Nanobody substitutions at a polar patch on a Bacillota acyltransferase

A surface of lysines, aspartates and exposed backbone is awkward to bind, because water already solvates it well and a binder has to compensate for the water it displaces. This site on an acyltransferase from Bacillota was such a surface, made mostly of loops and strands with a few hydrophobic side chains among them. All structures and binding effects described here were computed, and none was measured.

Target sequence: EPYLISFGNNVHIASGVTFVNHDVTAYMFQNMDNKKYKMRYGEIKIGDNVFVGTNSTILYDVKIGNNVIIGAGSLVNKSIPDGVIVGGVPCKIIGKFDDYKKRIEFIDNM

Starting nanobody (VHH): QVQLVETGGGLVQPGGSLRLSCTASGFTIKDKLATWYRQAPGKQRELVAVIYPDDSDINYTDSVRGRFTISRDNTKNMVYLQMNSLKPEDTAVYYCNVAARSSWGQGTQVTVSS

This is the structural model for those sequences.
């Protein structure tokens, strides 16, 4: 098995999310140079309590930590630490998981 | 053998400074994210700072922004946290992590007390 995508507990993947677990640019270079290039593969690991927003793309060799929200339409081209919200192309840390959770709790109690 | 060892903690008065070090062995930290977390008594572990390999993507939790500085030395395989203007609220065990690993070291205790 060249690649493994693994999920922790309580992981929610919205529609249109793409997991890219390999790099096929080697094929293009093989055609250009008439020589063999190695294809690259890598794991995608996702921790606990993670939400991945609609139409996001997660690249290979990415470890997503626990308590993470990935905003819609994000390009996750790097590993994500625990406890954050990321978004954008490429993604950047834009907030704290706990801050968003507290905001939702406040709204529900109004 | 893969290992992360945190050092540099101690007892300091409010307003003081400490520099934490994280030594990685058994792997290289080049091209990997590095983070500092902390855990105060009775609280969950929280993110303090993160630095990505290109140094242009650095983030801090709001309570330490402007006071703490994360840095790395890839040639020494080390990650640092410079902590200035320390407050009692910064009292915690500090942990480093590299490459979002699921295993944790022993941490280093920081105590800020008058």
């Amino acid at each position: 098995e060249p690649y493994l995508i693994s999920f922790g507990n309580n992981v929610h993947i919205a529609s249109g999310v793409t997991f890219v677990n390999h790099d096929v640019t080697a094929y293009m270079f093989q055609n250009m140079d008439n020589k063999k290039y190695k294809m690259r593969y890598g794991e995608i690991k996702i921790g606990d309590n993670v939400f991945v927003g609609t139409n996001s793309t997660i690249l290979y060799d990415v470890k997503i930590g626990n308590n993470v929200i990935i905003g819609a339409g994000s390009l996750v081209n790097k590993s994500i630490p625990d406890g954050v919200i990321v978004g954008g192309v490429p993604c950047k840390i834009i907030g704290k998981f706990d801050d968003y959770k507290k905001r939702i709790e406040f709204i529900d109690n109004m | 053998q893969v290992q992360l060892v945190e050092t540099g903690g101690g007892l300091v008065q409010p307003g003081g400074s400490l520099r934490l070090s994280c030594t990685a062995s058994g792997f290289t930290i080049k091209d990997k994210l590095a983070t500092w977390y902390r855990q105060a008594p009775g609280k969950q572990r929280e993110l303090v700072a993160v630095i990505y390999p290109d140094d242009s993507d650095i983030n801090y939790t709001d309570s330490v922004r402007g006071r703490f500085t994360i840095s790395r030395d890839n040639t020494k395989n080390m990650v640092y946290l410079q902590m200035n203007s320390l407050k009692p609220e910064d009292t915690a065990v500090y942990y480093c992590n590299v490459a979002a690993r699921s295993s944790w070291g022993q941490g280093t205790q920081v105590t800020v007390s008058s």

Residues are numbered sequentially along each chain, without an antibody numbering scheme. Each design made one substitution in the baseline, meaning the best nanobody up to that point.

Design 1. D57→Y replaced a CDR2 aspartate that formed a salt bridge with target K78. It scored below the baseline. The complex could not be modelled with confidence, so the tyrosine's contacts were unknown. Losing the negative charge opposite the lysine was a plausible cause.

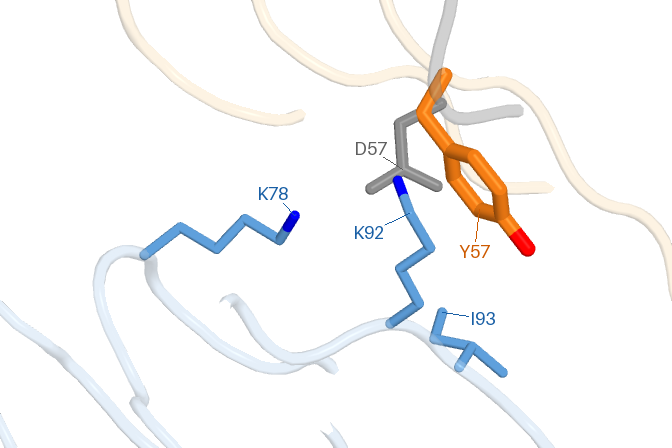
D57→Y laid onto the baseline pose near target K78, K92 and I93, with the old side chain gray, the new one orange and target residues blue. Throughout, dashed lines are the polar contacts of just the one model drawn; the text counts only contacts that most of the models share.

Design 2. Y52→Q changed a CDR2 tyrosine that lay against target K78 and hydrogen-bonded to the backbone of target S79. The design ranked lower, and no reliable binding arrangement emerged. Glutamine can form hydrogen bonds, but it probably could not replace the ring's broad, rigid surface.

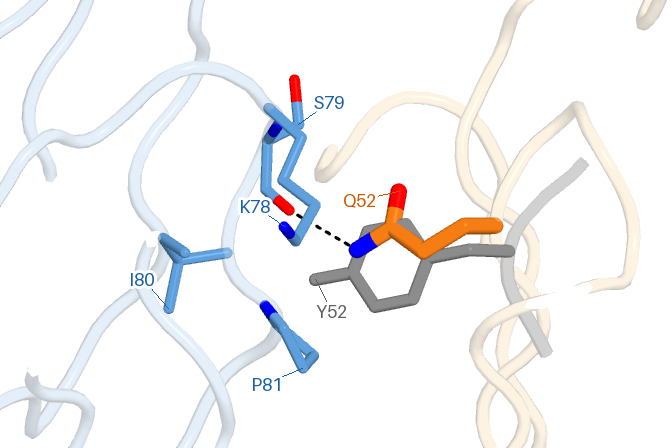
Y52→Q beside target K78, S79, I80 and P81.

Design 3. D57→P put proline in place of the partner of target K78. This was computed to be unfavorable and left the pose uncertain. Proline removes the charge and also restricts the backbone, and the two effects could not be separated.

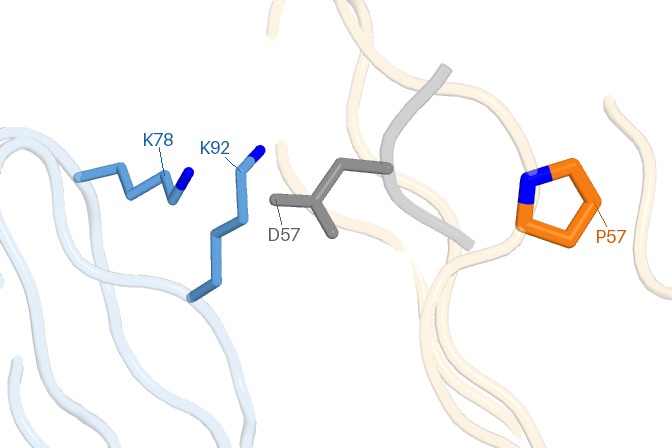
D57→P laid onto the baseline pose near target K78 and K92.

Design 4. Y52→N swapped the ring contacting target K78 and S79 for a short amide. The variant was predicted to bind more weakly, with no dependable model of the complex. Asparagine likely lacked both the reach and the surface of tyrosine.

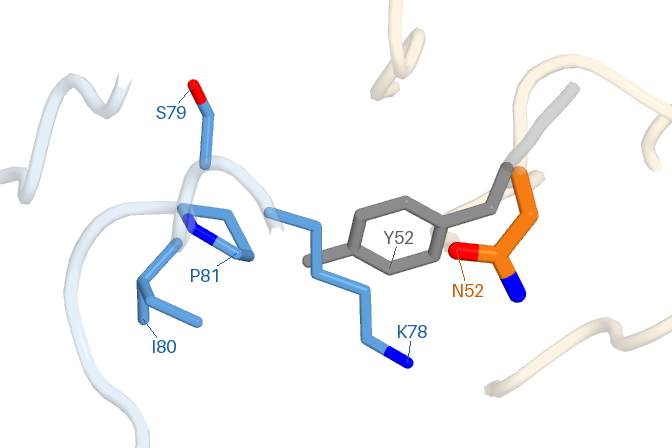
Y52→N laid onto the baseline pose beside target K78 through P81.

Design 5. D57→S exchanged the carboxylate facing target K78 for a hydroxyl. It ranked lower and could not be placed confidently on the target. Serine is small and polar, which suggested that polarity without charge was insufficient here.

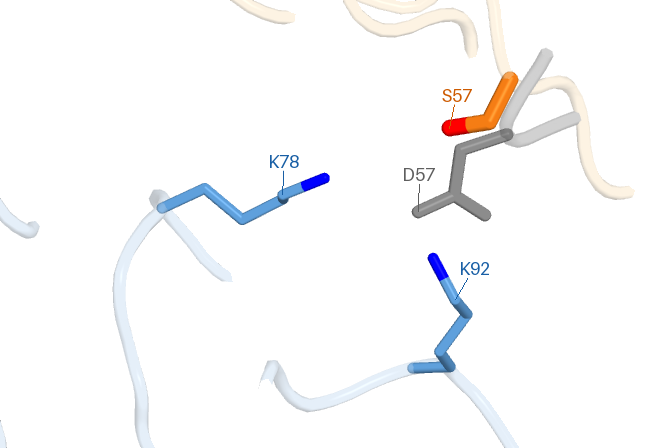
D57→S near target K78 and K92.

Design 6. L33→H altered a CDR1 leucine that rested against target S79 and P81. The design scored about level with the baseline and was not carried forward. Histidine kept the S79 contact but lost P81, which the nanobody's framework L47 now touched. One contact may have offset the other.

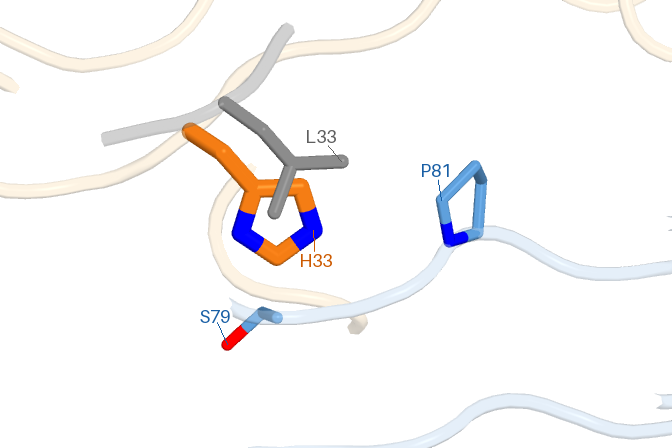
L33→H beside target S79 and P81.

Design 7. D57→A trimmed the side chain paired with target K78 to a methyl group. The result scored below the baseline, and its pose was unresolved. Alanine is unlikely to clash, so this pointed toward the missing carboxylate as the problem in the position 57 variants.

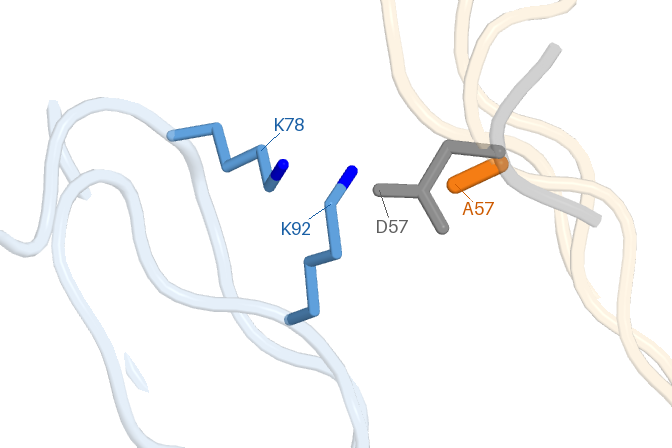
D57→A laid onto the baseline pose near target K78 and K92.

Design 8. Y52→S offered a hydroxyl without a ring where tyrosine had met target K78 and the S79 backbone. The substitution was computed to be unfavorable, and it yielded no trustworthy pose. A hydroxyl so close to the nanobody's main chain probably could not span the same distance.

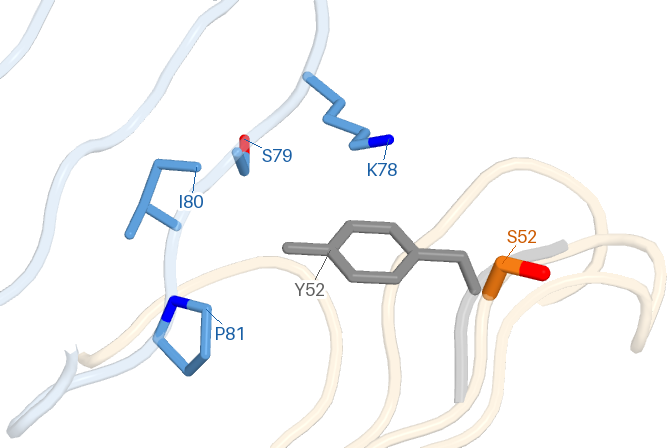
Y52→S laid onto the baseline pose beside target K78 through P81.

Design 9. D57→H set an imidazole where aspartate had paired with target K78. Predicted binding was weaker, and the docking arrangement was uncertain. Histidine is mostly neutral and sometimes positive, so it presumably could not supply the countercharge either.

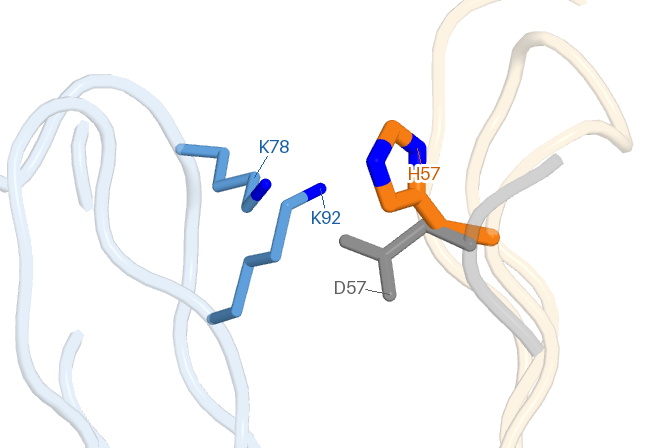
D57→H laid onto the baseline pose near target K78 and K92.

Design 10. Y52→F removed only the hydroxyl from the residue that contacted target K78 and bonded to the S79 backbone. It ranked lower, with no confidently modelled complex. Since the ring was retained, the hydroxyl appeared to matter in its own right, most likely through that hydrogen bond.

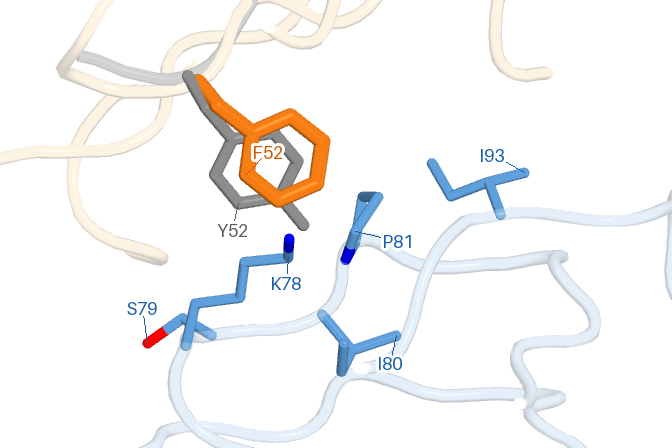
Y52→F laid onto the baseline pose near target K78 through P81 and I93.

Design 11. Y52→I put a branched aliphatic group in place of the tyrosine against target K78 and S79. This design scored below the baseline and gave no reliable pose. Isoleucine has neither a flat face nor a polar tip, so hydrophobic bulk alone seemed inadequate.

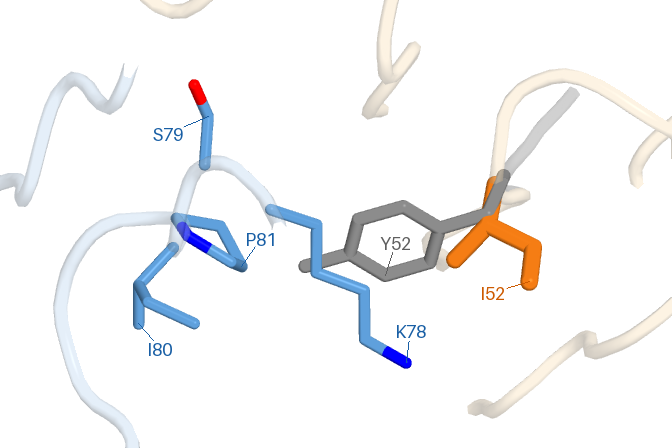
Y52→I laid onto the baseline pose beside target K78 through P81.

Design 12. A100→N changed a CDR3 alanine that touched target K63. The design ranked far higher and became the baseline. Asparagine kept that contact and added hydrogen bonds to the backbone of target K63 and I80, while nanobody L47 came against target P81. An amide can both donate and accept hydrogen bonds, which probably let it bridge these separate stretches of main chain. The L47 contact had also appeared in design 6 without a net gain, making the hydrogen bonds the likelier explanation.

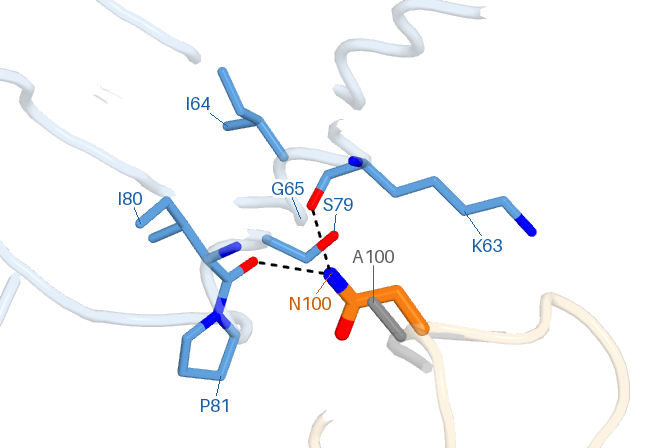
A100→N among target K63, I64, G65, S79, I80 and P81.

Design 13. A99→E lengthened the neighboring CDR3 alanine, which only grazed target K63. It was predicted to bind more tightly and was kept alongside N100. Glutamate lay along K63 and hydrogen-bonded to target S79. Within the nanobody, Y52 gained packing against S79, while N100 gave up its packing against K63 but kept its hydrogen bonds. No salt bridge to K63 was seen, so the benefit probably came from longer reach and the new hydrogen bond.

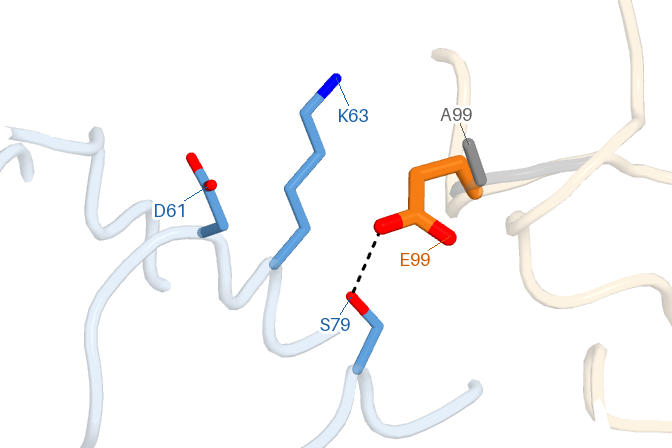
A99→E near target D61, K63 and S79.

Design 14. L33→M replaced the CDR1 leucine contacting target S79 and P81 with an unbranched side chain. This scored above the baseline, and M33 joined E99 and N100 in the new one. Methionine retained both contacts and also reached target I80. Its flexibility likely let it follow the loop more closely than either leucine or the rigid histidine ring.

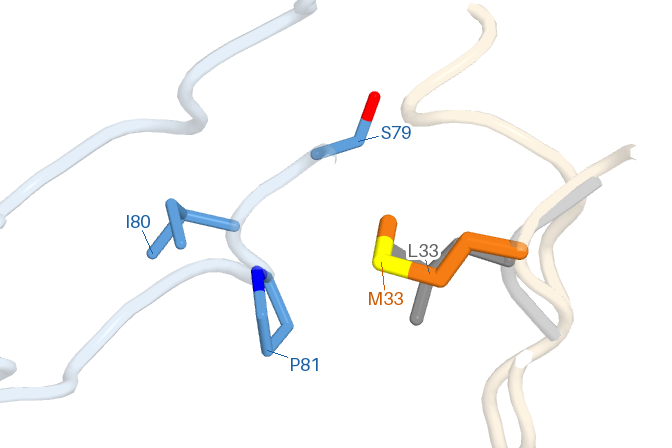
L33→M beside target S79, I80 and P81.

Design 15. Y52→M replaced the tyrosine that by now lay against both target K78 and S79 and still bonded to the S79 backbone. The design ranked far lower. Methionine maintained contact with K78 but lost S79 entirely. As with phenylalanine and isoleucine, a nonpolar side chain apparently could not do the whole job.

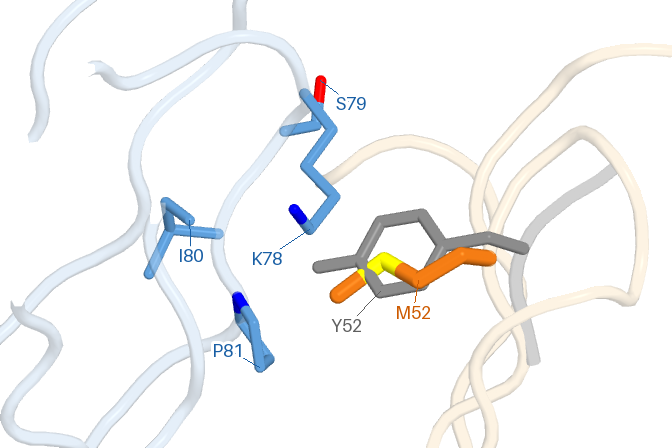
Y52→M beside target K78 through P81.

Design 16. Y52→D placed a carboxylate where the ring had covered target K78 and S79 and held the S79 backbone. Binding was predicted to be much weaker. Aspartate formed a salt bridge with K78, but the S79 interactions disappeared. Nanobody D57 already paired with that lysine, so another negative charge probably added too little to repay the loss.

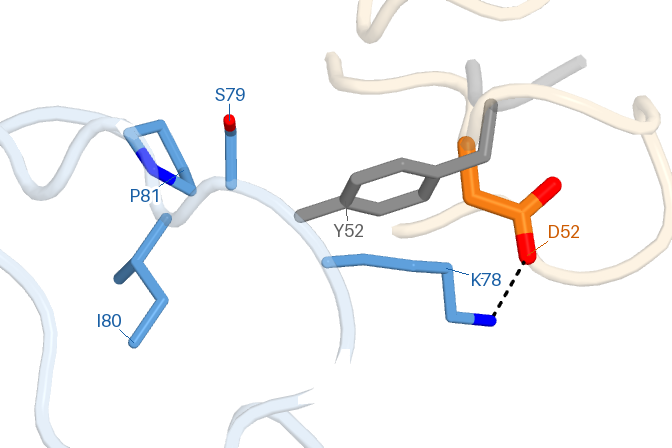
Y52→D beside target K78 through P81.

Design 17. N100→M removed the CDR3 amide bonded to the backbone of target K63 and I80. The change was computed to be unfavorable, and N100 stayed. Methionine made no persistent contact with the target, although nanobody E99 now formed a salt bridge with K63. That ion pair apparently did not make up for the lost backbone hydrogen bonds.

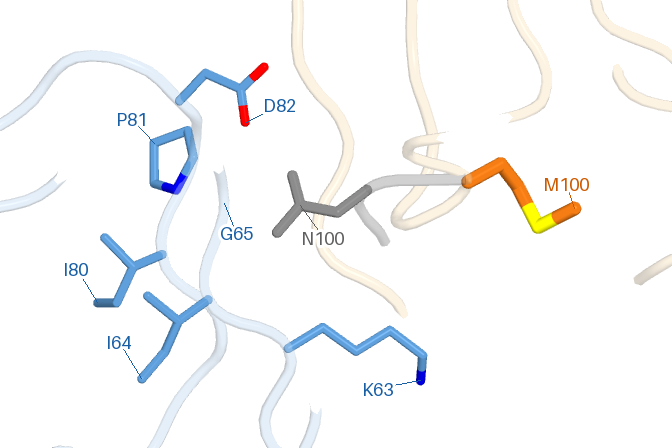
N100→M near target K63 through G65 and I80 through D82.

The best overall was design 14, carrying L33→M + A99→E + A100→N. It ranked far higher than the starting nanobody, and its interface was predicted with confidence.

Final sequence: QVQLVETGGGLVQPGGSLRLSCTASGFTIKDKMATWYRQAPGKQRELVAVIYPDDSDINYTDSVRGRFTISRDNTKNMVYLQMNSLKPEDTAVYYCNVENRSSWGQGTQVTVSS

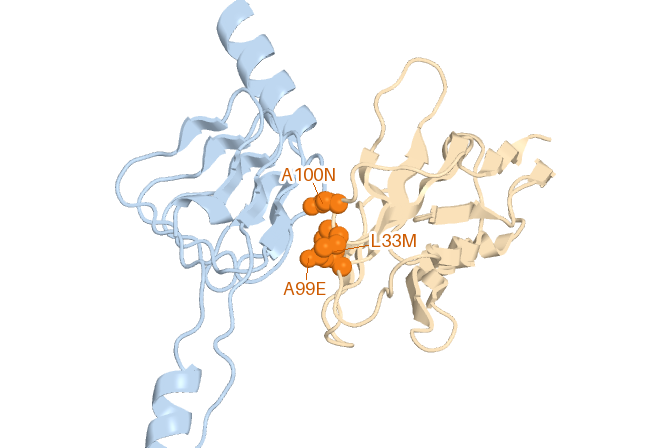
The final complex, with the target pale blue, the nanobody pale orange and the side chains that differ from the start as orange spheres.

The predictions favored a binder that followed the target's K78 to D82 loop and gave its exposed backbone hydrogen-bonding partners. In CDR2, that meant aspartate at 57 for target K78, and tyrosine at 52 for packing and the bond to the S79 backbone. In CDR3, the models preferred asparagine at 100 to link the target's K63 and I80 backbones, and glutamate at 99 to reach K63 and S79. In CDR1, flexible methionine at 33 best covered target S79 through P81.

Around these positions, nanobody Y37 touched target D82 and bonded to its backbone, L47 met P81, N59 met I93, and E46 paired with K96. The starting hydrogen bond from nanobody T61 to target K96 was absent from the final interface. None of these supporting positions was varied, so their importance remained untested.

The predictions argued against removing the charge at 57, against every tested replacement for Y52, including phenylalanine, and against a nonpolar side chain at 100. They also disfavored gaining a salt bridge to a target lysine at the expense of hydrogen bonds to the target's backbone.